# A nanobody against an arrestin-like domain

The target is an arrestin-like N-terminal domain-containing protein from Planctomycetota, and the sequence used here may be a single domain of it.

Target sequence: MIRLIGLQPTYMPGDSLEFEYRVANVDRGSIVAVECSVCWITEGKGTEDLGVHFFQRLAGDSLAAIDWSIAQKISCPLPVSPLSYEGQLLKISWCVRARFFLNDGTELMAQQPFYLGTVTREI

Starting binder, a nanobody (VHH) of 114 residues: QVQLVESGGGLVQAEGSLRLSCLVSGDIGGGYTLGWYRQAPGKQREFVARIFNDDDTYYADSVRGRFTISKDNSKKTLYLQMGSLQPEDTAVYYCRLLGFFDYWGQGTQVTVSS

A model of the two together, with the target as the first chain:
């Protein structure tokens, strides 16, 4: 089980996105690689586009050095664009993902969407 | 809108060779991983081989040294070169893509006769 911890539901451009991930109920020796990303996708009538704003892959010696008894911490600055958008013809969505690859070919994945925007609504 | 289409399966004698292809169509962006899985009759689908975005590879123990995974980015095609085939390699072979969305192909049958 992969858990994403410390993510907020919303961020402003230029914020530092910080989160941790933990894994439980997984034989640590079975982990072949871990990938963590912060990305966005467009959805609509056209071709889907994918942007990968942050990407980290751990394998080999880097992976062997990890102490899985503690949560793994990620911090990255968020950009000014693209912003989250929910229109009828176009949707732009941001998320954080963590993916574990196991030696039996199993892939475990957790993701958490978030909103990136400049407008704060006040009453 | 992304499709994975396997080809190259068929009947082959033991100790023979086959090359499977998987054509990836549609716009998938960057940052994806490709792999091959197989399912024999009455068994669970099992991992065969994987090629990561950085071209690092990983193989199941049962095929290591006999099979080679590769890709051609200009042709958007994943390959599996299978050598020293045995009857226990008989299965439907599936292409898999792990990206923002995850996809399976429809499968191609490989039959290895003794």
């Amino acid at each position: 089980m992969i858990r994403l911890i410390g993510l907020q539901p919303t961020y402003m451009p230029g914020d530092s996105l910080e989160f941790e991930y933990r894994v439980a109920n997984v034989d640590r020796g079975s982990i072949v690689a871990v990938e963590c990303s912060v990305c966005w996708i467009t959805e609509g009538k056209g071709t889907e586009d994918l942007g990968v704003h942050f990407f980290q892959r751990l394998a080999g010696d880097s992976l062997a050095a990890i102490d899985w008894s503690i949560a793994q911490k990620i911090s990255c600055p968020l950009p000014v664009s693209p912003l989250s958008y929910e229109g009828q013809l176009l949707k732009i969505s941001w998320c954080v993902r963590a993916r574990f690859f196991l030696n039996d070919g199993t892939e475990l994945m957790a993701q958490q969407p978030f909103y990136l925007g400049t407008v704060t609504r006040e009453i | 809108q992304v499709q994975l289409v396997e080809s190259g399966g068929g009947l082959v004698q033991a100790e023979g060779s086959l090359r499977l292809s998987c054509l990836v169509s549609g716009d998938i962006g960057g940052g994806y991983t490709l792999g091959w899985y197989r399912q024999a009759p009455g068994k669970q689908r099992e991992f065969v081989a994987r090629i990561f975005n950085d071209d690092d590879t990983y193989y199941a123990d049962s095929v290591r040294g006999r099979f080679t995974i590769s890709k051609d980015n200009s042709k958007k095609t994943l390959y599996l070169q299978m050598g020293s085939l045995q009857p226990e390699d008989t299965a439907v072979y599936y292409c898999r893509l792990l990206g923002f969305f995850d996809y399976w192909g429809q499968g191609t049958q490989v039959t290895v006769s003794s």

The site is a surface of β-strands and their adjoining loops. On the strands, the target presents nonpolar side chains such as Ile41, Leu50, Val52, Phe55 and Phe101 among the charged Arg57, Arg97, Arg99 and Glu107. Its loops contribute Thr47, Glu48 and the stretch from Asn103 to Gly105.

Residues are numbered sequentially along each chain, without an antibody numbering scheme. Every structure and every judgment about binding here comes from computation rather than measurement. Each trial makes a substitution in the parent sequence, meaning the best design so far, and is compared with it.

## CDR2 beside the target's Phe101 and Gly105

Trial 1 is Arg50Thr, in the binder's CDR2. With it in place, the binder is predicted to underperform the parent sequence by a wide margin. Arg50 lies against the target's Phe101, hydrogen-bonds to the backbone of Gly105 and forms a salt bridge with Glu107. The threonine variant cannot be placed reliably on the target, so its contacts are unknown. A short, β-branched side chain plausibly lacks the reach needed here, and arginine stays.

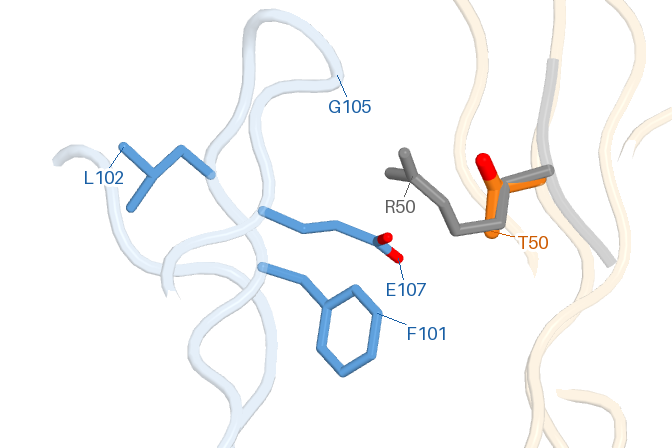
Arg50Thr, with the old side chain in gray, the new one in orange, and the target's Phe101, Leu102, Gly105 and Glu107 in blue. Each close-up shows one of several predicted models, with close polar atoms joined by dashes; the description keeps to bonds found in a majority of the models.

Trial 2 is Arg50His. Once it is introduced, the modelled interaction persists essentially unaltered. Histidine gives up the salt bridge and the hydrogen bond but rests against the target's Phe101 and Gly105. Other contacts shift too: the binder's Phe52 and Asn53 reach the target's Val32 and Phe55, respectively, while its Leu98 loses some packing. The salt bridge is thus dispensable in this setting, perhaps because a flat, polar ring can cover the surface much as arginine's guanidinium group does. A tie leaves the parent sequence unchanged.

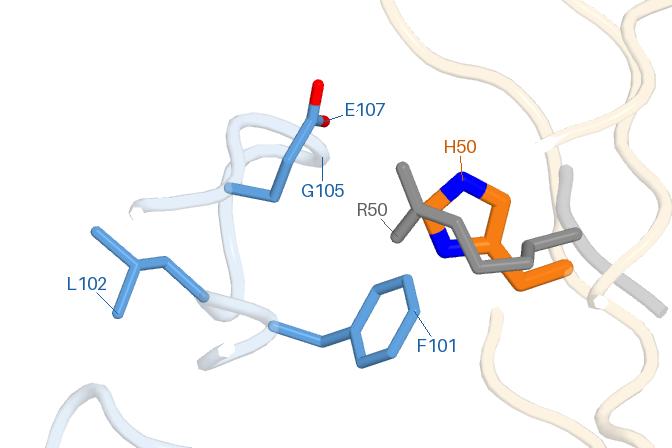
Arg50His beside the target's Phe101, Leu102, Gly105 and Glu107.

## CDR3 across the strands

Trial 3 is Phe100Leu, in CDR3. On this prediction, it would make binding little different, and it is not kept. The binder's Phe100 covers a nonpolar patch formed by the target's Cys39, Ile41, Leu50 and Cys95, while its backbone hydrogen-bonds to Arg97. Leucine loses the cysteines, retains Ile41, Leu50 and the hydrogen bond, and adds packing against Arg97. An aromatic ring therefore seems optional on this patch.

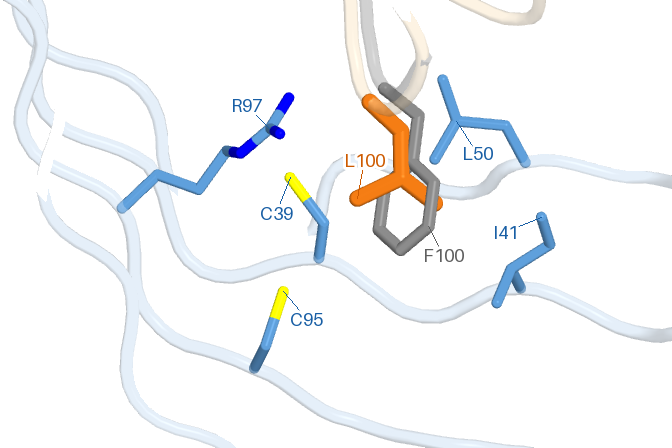
Phe100Leu among the target's Cys39, Ile41, Leu50, Cys95 and Arg97.

In trial 4, the Leu98Ile variant is predicted to perform on par with the parent sequence. The binder's Leu98 sits against the target's Arg99, Phe101 and Glu107, and isoleucine keeps all but Glu107. Elsewhere, CDR2 gains some contact, while the binder's own Phe101 leaves the target's Ile41. Moving the branch point of a nonpolar side chain appears to redistribute contacts without a net benefit, so leucine remains.

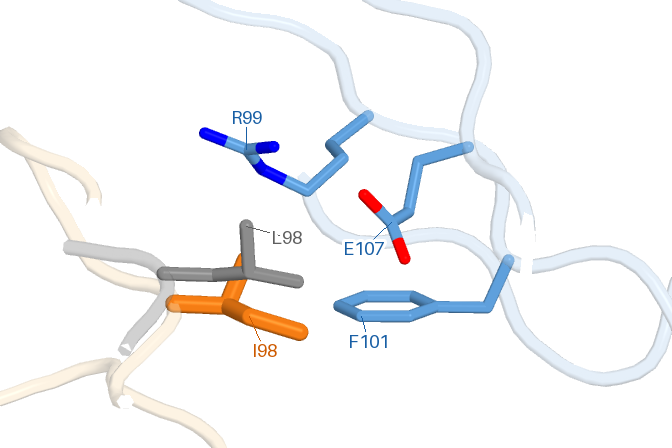
Leu98Ile with the target's Arg99, Phe101 and Glu107.

Trial 5 is Phe101His, also in CDR3. If the binder undergoes this substitution, its complex with the target is expected to form much more readily. The old phenylalanine leans on the target's Ile41, whereas histidine lies against the loop residue Glu48 and hydrogen-bonds to it. An imidazole ring can donate a hydrogen bond to a carboxylate, which a phenyl ring cannot, and this is a likely source of the gain. It comes even though the binder's Gly99 loses a backbone hydrogen bond to the target's Arg97, and the binder's Asp102 loses its salt bridge to Arg99. His101 joins the parent sequence.

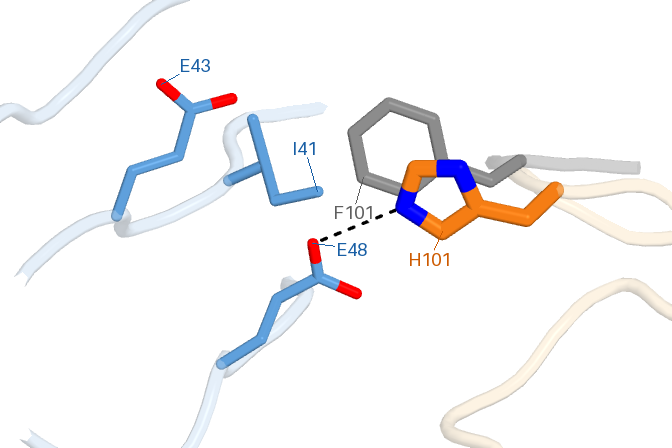
The binder's Phe101His substitution near the target's Ile41, Glu43 and Glu48.

## CDR2 and the loop around the target's Asn103

Trial 6 introduces Arg50Leu, which is predicted to lower binding sharply. Arginine's packing on the target's Phe101 and Gly105, its backbone hydrogen bond to Gly105 and its salt bridge to Glu107 give way to a glancing contact with Phe101. The binder's Asp102 also ends up near the like-charged Glu107. Since histidine is tolerated in trial 2, the missing salt bridge is unlikely to be the whole explanation. Leucine also lacks the flat, polar group that arginine and histidine share. Arg50 is retained.

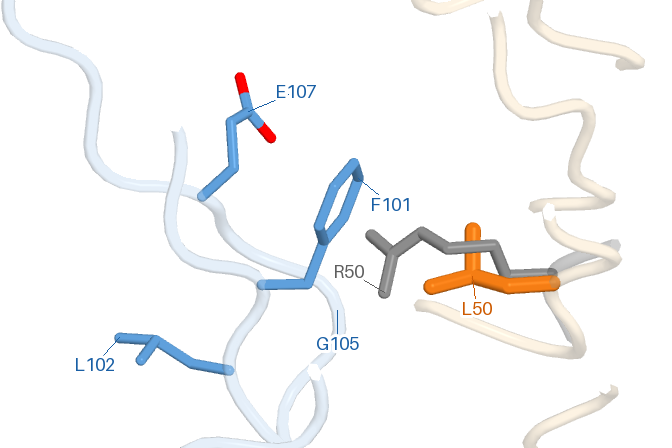
Arg50Leu facing the target's Phe101, Leu102, Gly105 and Glu107.

Trial 7 is Tyr58His, further along CDR2. With it in place, the binder outperforms the parent sequence in the prediction. Both rings lie against the target's Val32 and Asn103, so the direct contacts do not explain the improvement. The visible difference is a new hydrogen bond from the binder's Arg50 to the backbone of the target's Leu102, which suggests that the smaller ring may let its neighbours settle more closely. His58 is carried forward.

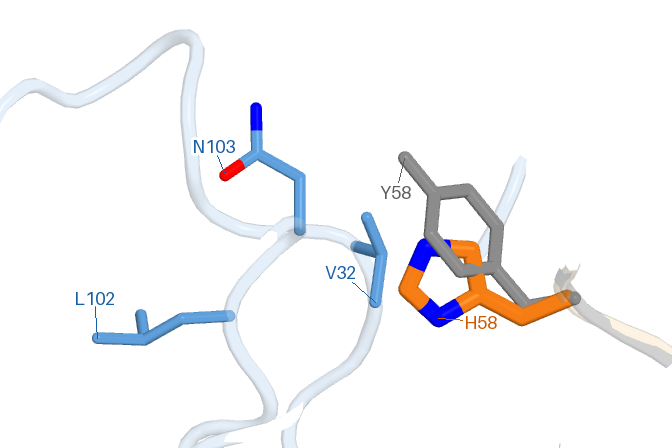
Tyr58His next to the target's Val32, Leu102 and Asn103.

Trial 8 is Arg50Val. Once it is introduced, the computed interaction weakens greatly, and the substitution is dropped. In this parent sequence, Arg50 hydrogen-bonds to the target's backbone at Leu102 and Gly105, in addition to its packing and salt bridge. With valine, no trustworthy arrangement of the complex emerges. Valine resembles threonine in shape, supporting the inference that short, branched side chains cannot span this gap.

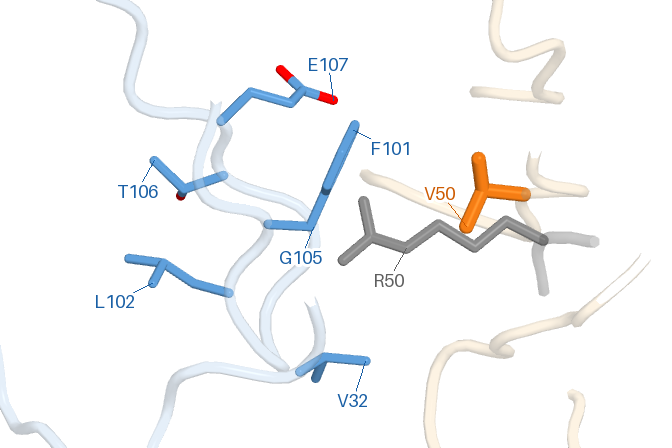
Arg50Val with the target's Val32, Phe101, Leu102, Gly105, Thr106 and Glu107.

## The nonpolar surface around the target's Leu50

Trial 9 is Phe100Met, in CDR3. On this prediction, it would make binding far weaker. Methionine touches the target's Ile41, Leu50 and Arg97, but loses Cys39, Cys95 and the backbone hydrogen bond to Arg97. The binder's Asp27 also comes near the target's like-charged Asp49. Leucine in trial 3 loses the same cysteines at no evident cost, so the hydrogen bond is the more telling difference. Flexible methionine may hold the backbone less steadily, although the two trials have different parent sequences. Phe100 stays.

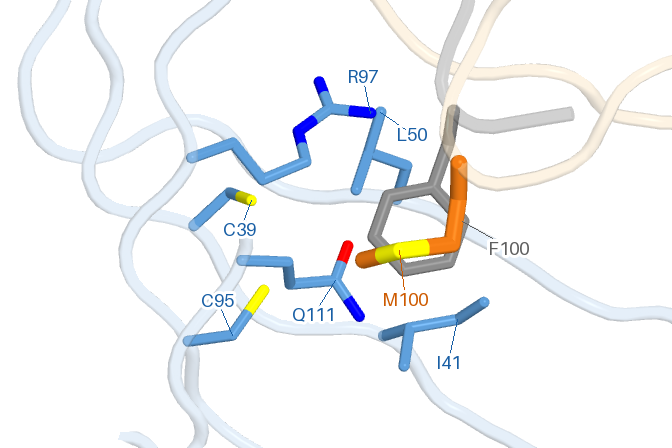
Phe100Met among the target's Cys39, Ile41, Leu50, Cys95, Arg97 and Gln111.

In trial 10, the CDR1 variant Gly31Tyr is predicted to perform better against the target than the parent sequence. Glycine, having no side chain, only grazes the target's Val52. Tyrosine lays its ring against both Val52 and Phe55. Aromatic rings suit such nonpolar surfaces, and the gain probably comes from covering an area that glycine leaves open. Tyr31 enters the parent sequence.

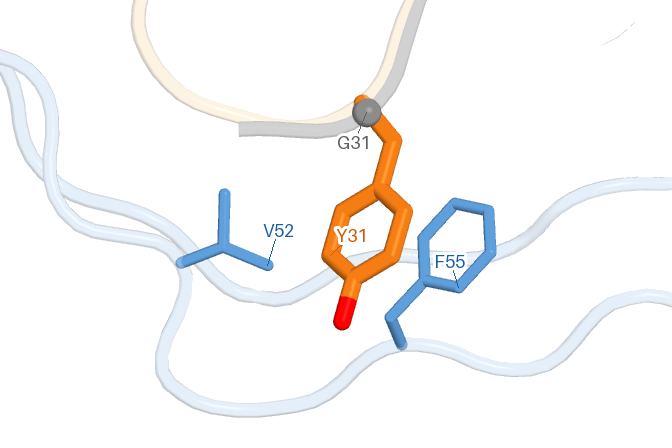
Gly31Tyr beside the target's Val52 and Phe55.

## CDR2 around the target's Arg57 and Val32

Trial 11 is Phe52Asn. If the binder undergoes it, the complex is expected to form less readily. Phe52 nestles against the target's Ala33, Arg57 and Phe101, while the smaller, polar asparagine merely brushes Arg57. The binder's Tyr31 also loses the target's Val52, and Arg50 loses its hold on Gly105. The phenyl ring seems both to fill space and to support neighbouring contacts, and it is kept.

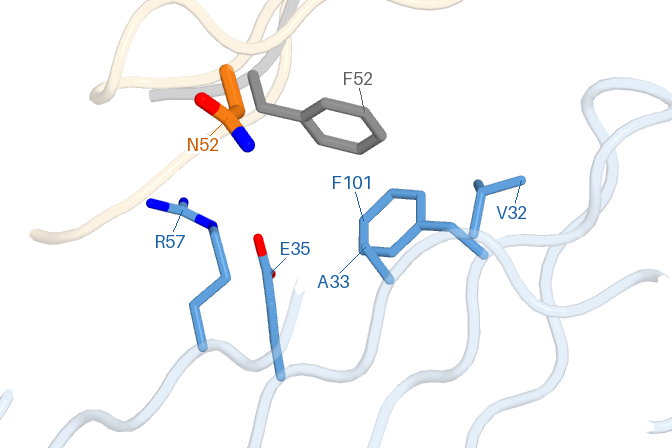
Phe52Asn with the target's Val32, Ala33, Glu35, Arg57 and Phe101.

Trial 12 introduces Asp54Gly, which is predicted to leave binding intact. The binder's Asp54 rests on the target's Arg57 and forms a salt bridge with it, whereas glycine makes no lasting contact. The binder's Asp56 also pairs with Arg57, which may make Asp54 redundant. The parent sequence is unchanged.

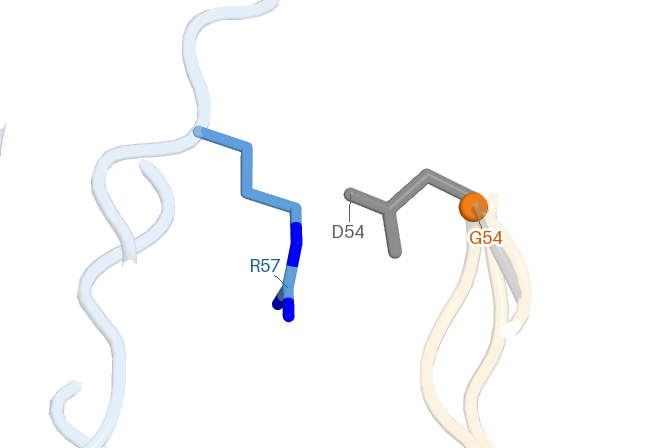
Asp54Gly and the target's Arg57.

Trial 13 is Asp54Thr. With it in place, the binder roughly matches the parent sequence in predicted binding. Threonine replaces the salt bridge with a hydrogen bond to the target's Arg57. Charged, neutral and absent side chains all fare alike here, a reminder that an attractive-looking contact need not contribute much. Asp54 remains.

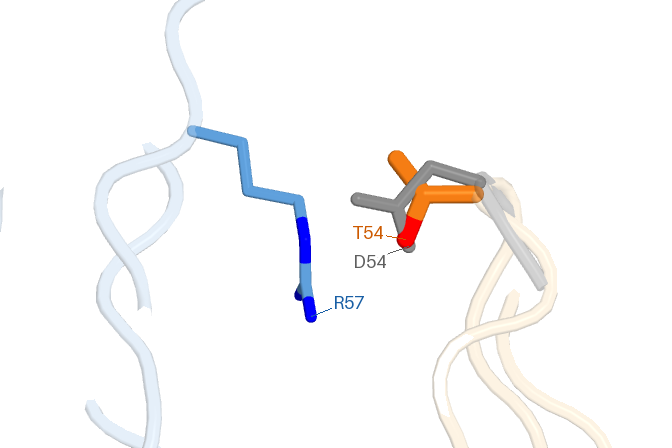
Asp54Thr next to the target's Arg57.

Trial 14 is His58Ser. Once it is introduced, the modelled interaction stays about as strong. In this parent sequence, His58 lies against the target's Val32 and Asn103 and hydrogen-bonds to the latter's side chain and backbone. Serine has no persistent contact with the target, so the contacts do not account for the tie. Together with trial 7, this hints that removing tyrosine's bulk may matter more than adding histidine's bonds. His58 is retained.

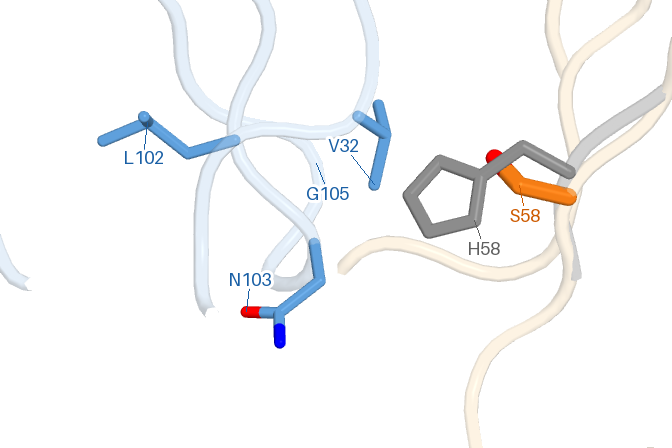
His58Ser near the target's Val32, Leu102, Asn103 and Gly105.

## CDR3 and the target's glutamates

Trial 15 is Arg96Ser. On this prediction, it would make binding much weaker. The binder's Arg96 forms a salt bridge with the target's Glu107, and serine finds no steady partner. The binder's Arg50 loses its own bridge to Glu107 as well, while Asp102 comes near that negative charge. Renewed contacts with the target's Arg97 and Arg99 do not make up the difference. Arg96 probably helps balance the whole cluster of charges around Glu107, and it stays.

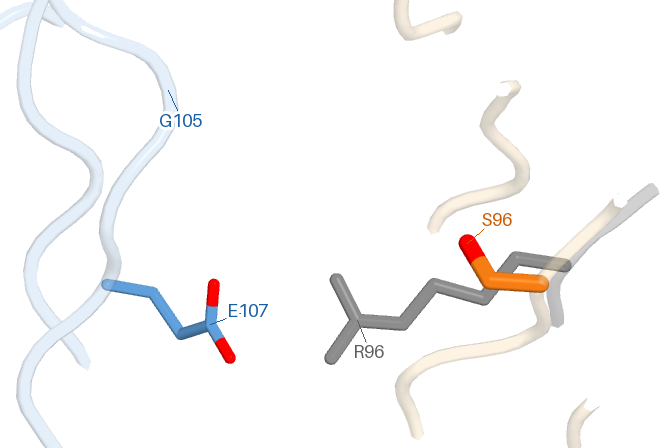
Arg96Ser with the target's Gly105 and Glu107.

In trial 16, the His101Arg variant is predicted to perform far worse than the parent sequence. Arginine exchanges histidine's packing and hydrogen bond at the target's Glu48 for salt bridges with Glu43 and Glu48. That looks favorable, so the local contacts do not explain the loss. Although some contacts are gained elsewhere, the binder's Arg50 loses its hydrogen bond to the target's Leu102 and its packing on Gly105, and His58 loses a hydrogen bond to Asn103. Accommodating the longer side chain may shift the binder at the expense of CDR2. His101 is kept.

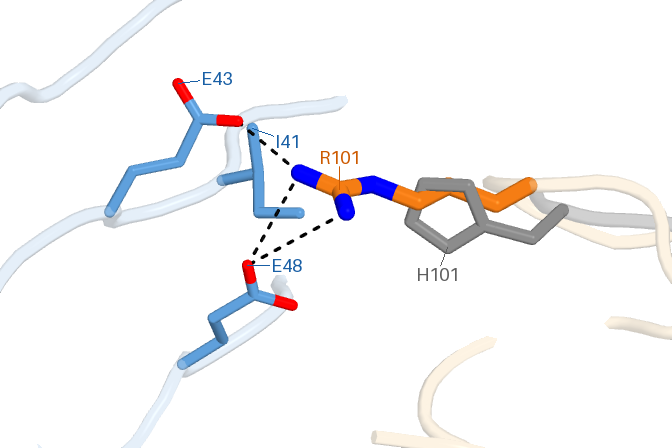
His101Arg near the target's Ile41, Glu43 and Glu48.

## CDR1 near the target's Thr47 and Leu50

Trial 17 is Asp27Glu. If the binder undergoes it, the complex is expected to form about as readily. Asp27 only skims the target's Thr47, and the longer glutamate brings its negative charge near the target's Asp49. Any repulsion appears minor, perhaps because water screens charges at the edge of an interface. The substitution is not adopted.

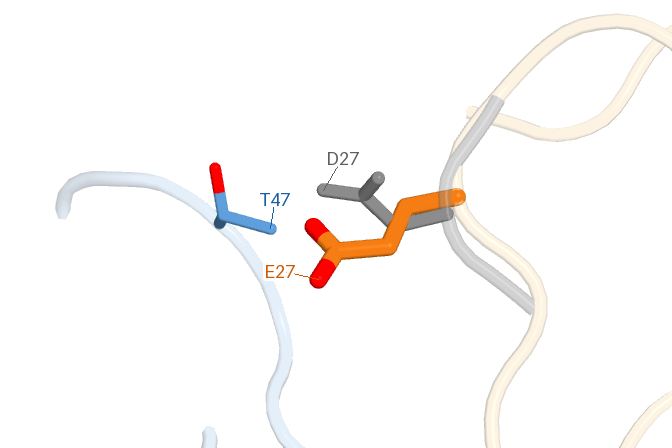
Asp27Glu beside the target's Thr47.

Trial 18 introduces Gly29Ser, which leaves computed binding much as it is. Glycine and serine alike make only faint contact with the target's Leu50. The added hydroxyl apparently finds no partner on the target, and Gly29 remains.

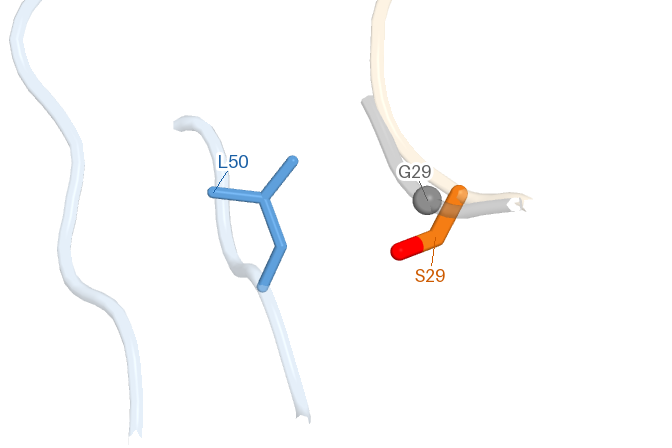
Gly29Ser beside the target's Leu50.

## The interface as a whole

The best design carries Phe101His, Tyr58His and Gly31Tyr. It is predicted to bind far better than the starting nanobody, and its interface is modelled with confidence.

Final sequence: QVQLVESGGGLVQAEGSLRLSCLVSGDIGGYYTLGWYRQAPGKQREFVARIFNDDDTHYADSVRGRFTISKDNSKKTLYLQMGSLQPEDTAVYYCRLLGFHDYWGQGTQVTVSS

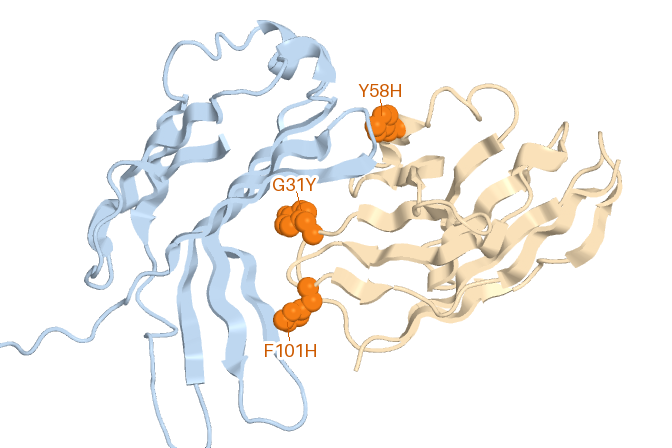
The whole final complex, with the target in pale blue, the binder in pale orange and the side chains that differ from the start as orange spheres.

The predictions favor a binder anchored around the target's Phe101, Gly105 and Glu107. There, binder position 96 calls for arginine over serine, and position 50 for a side chain with a flat, polar end: arginine, or histidine as tested in the starting design. Aromatic packing is favored at binder position 52, and at position 31, where tyrosine covers the target's Val52 and Phe55. In CDR3, position 100 suits phenylalanine or leucine, with the backbone hydrogen bond to the target's Arg97 preserved, and position 101 suits histidine against Glu48.

The predictions allow more freedom elsewhere in the binder. Position 58 prefers histidine to tyrosine and accepts serine, position 98 takes leucine or isoleucine, and positions 27, 29 and 54 are indifferent to the substitutions tried. They argue against threonine, valine or leucine at 50, asparagine at 52, methionine at 100 and arginine at 101, even though that arginine complements the target's local charge.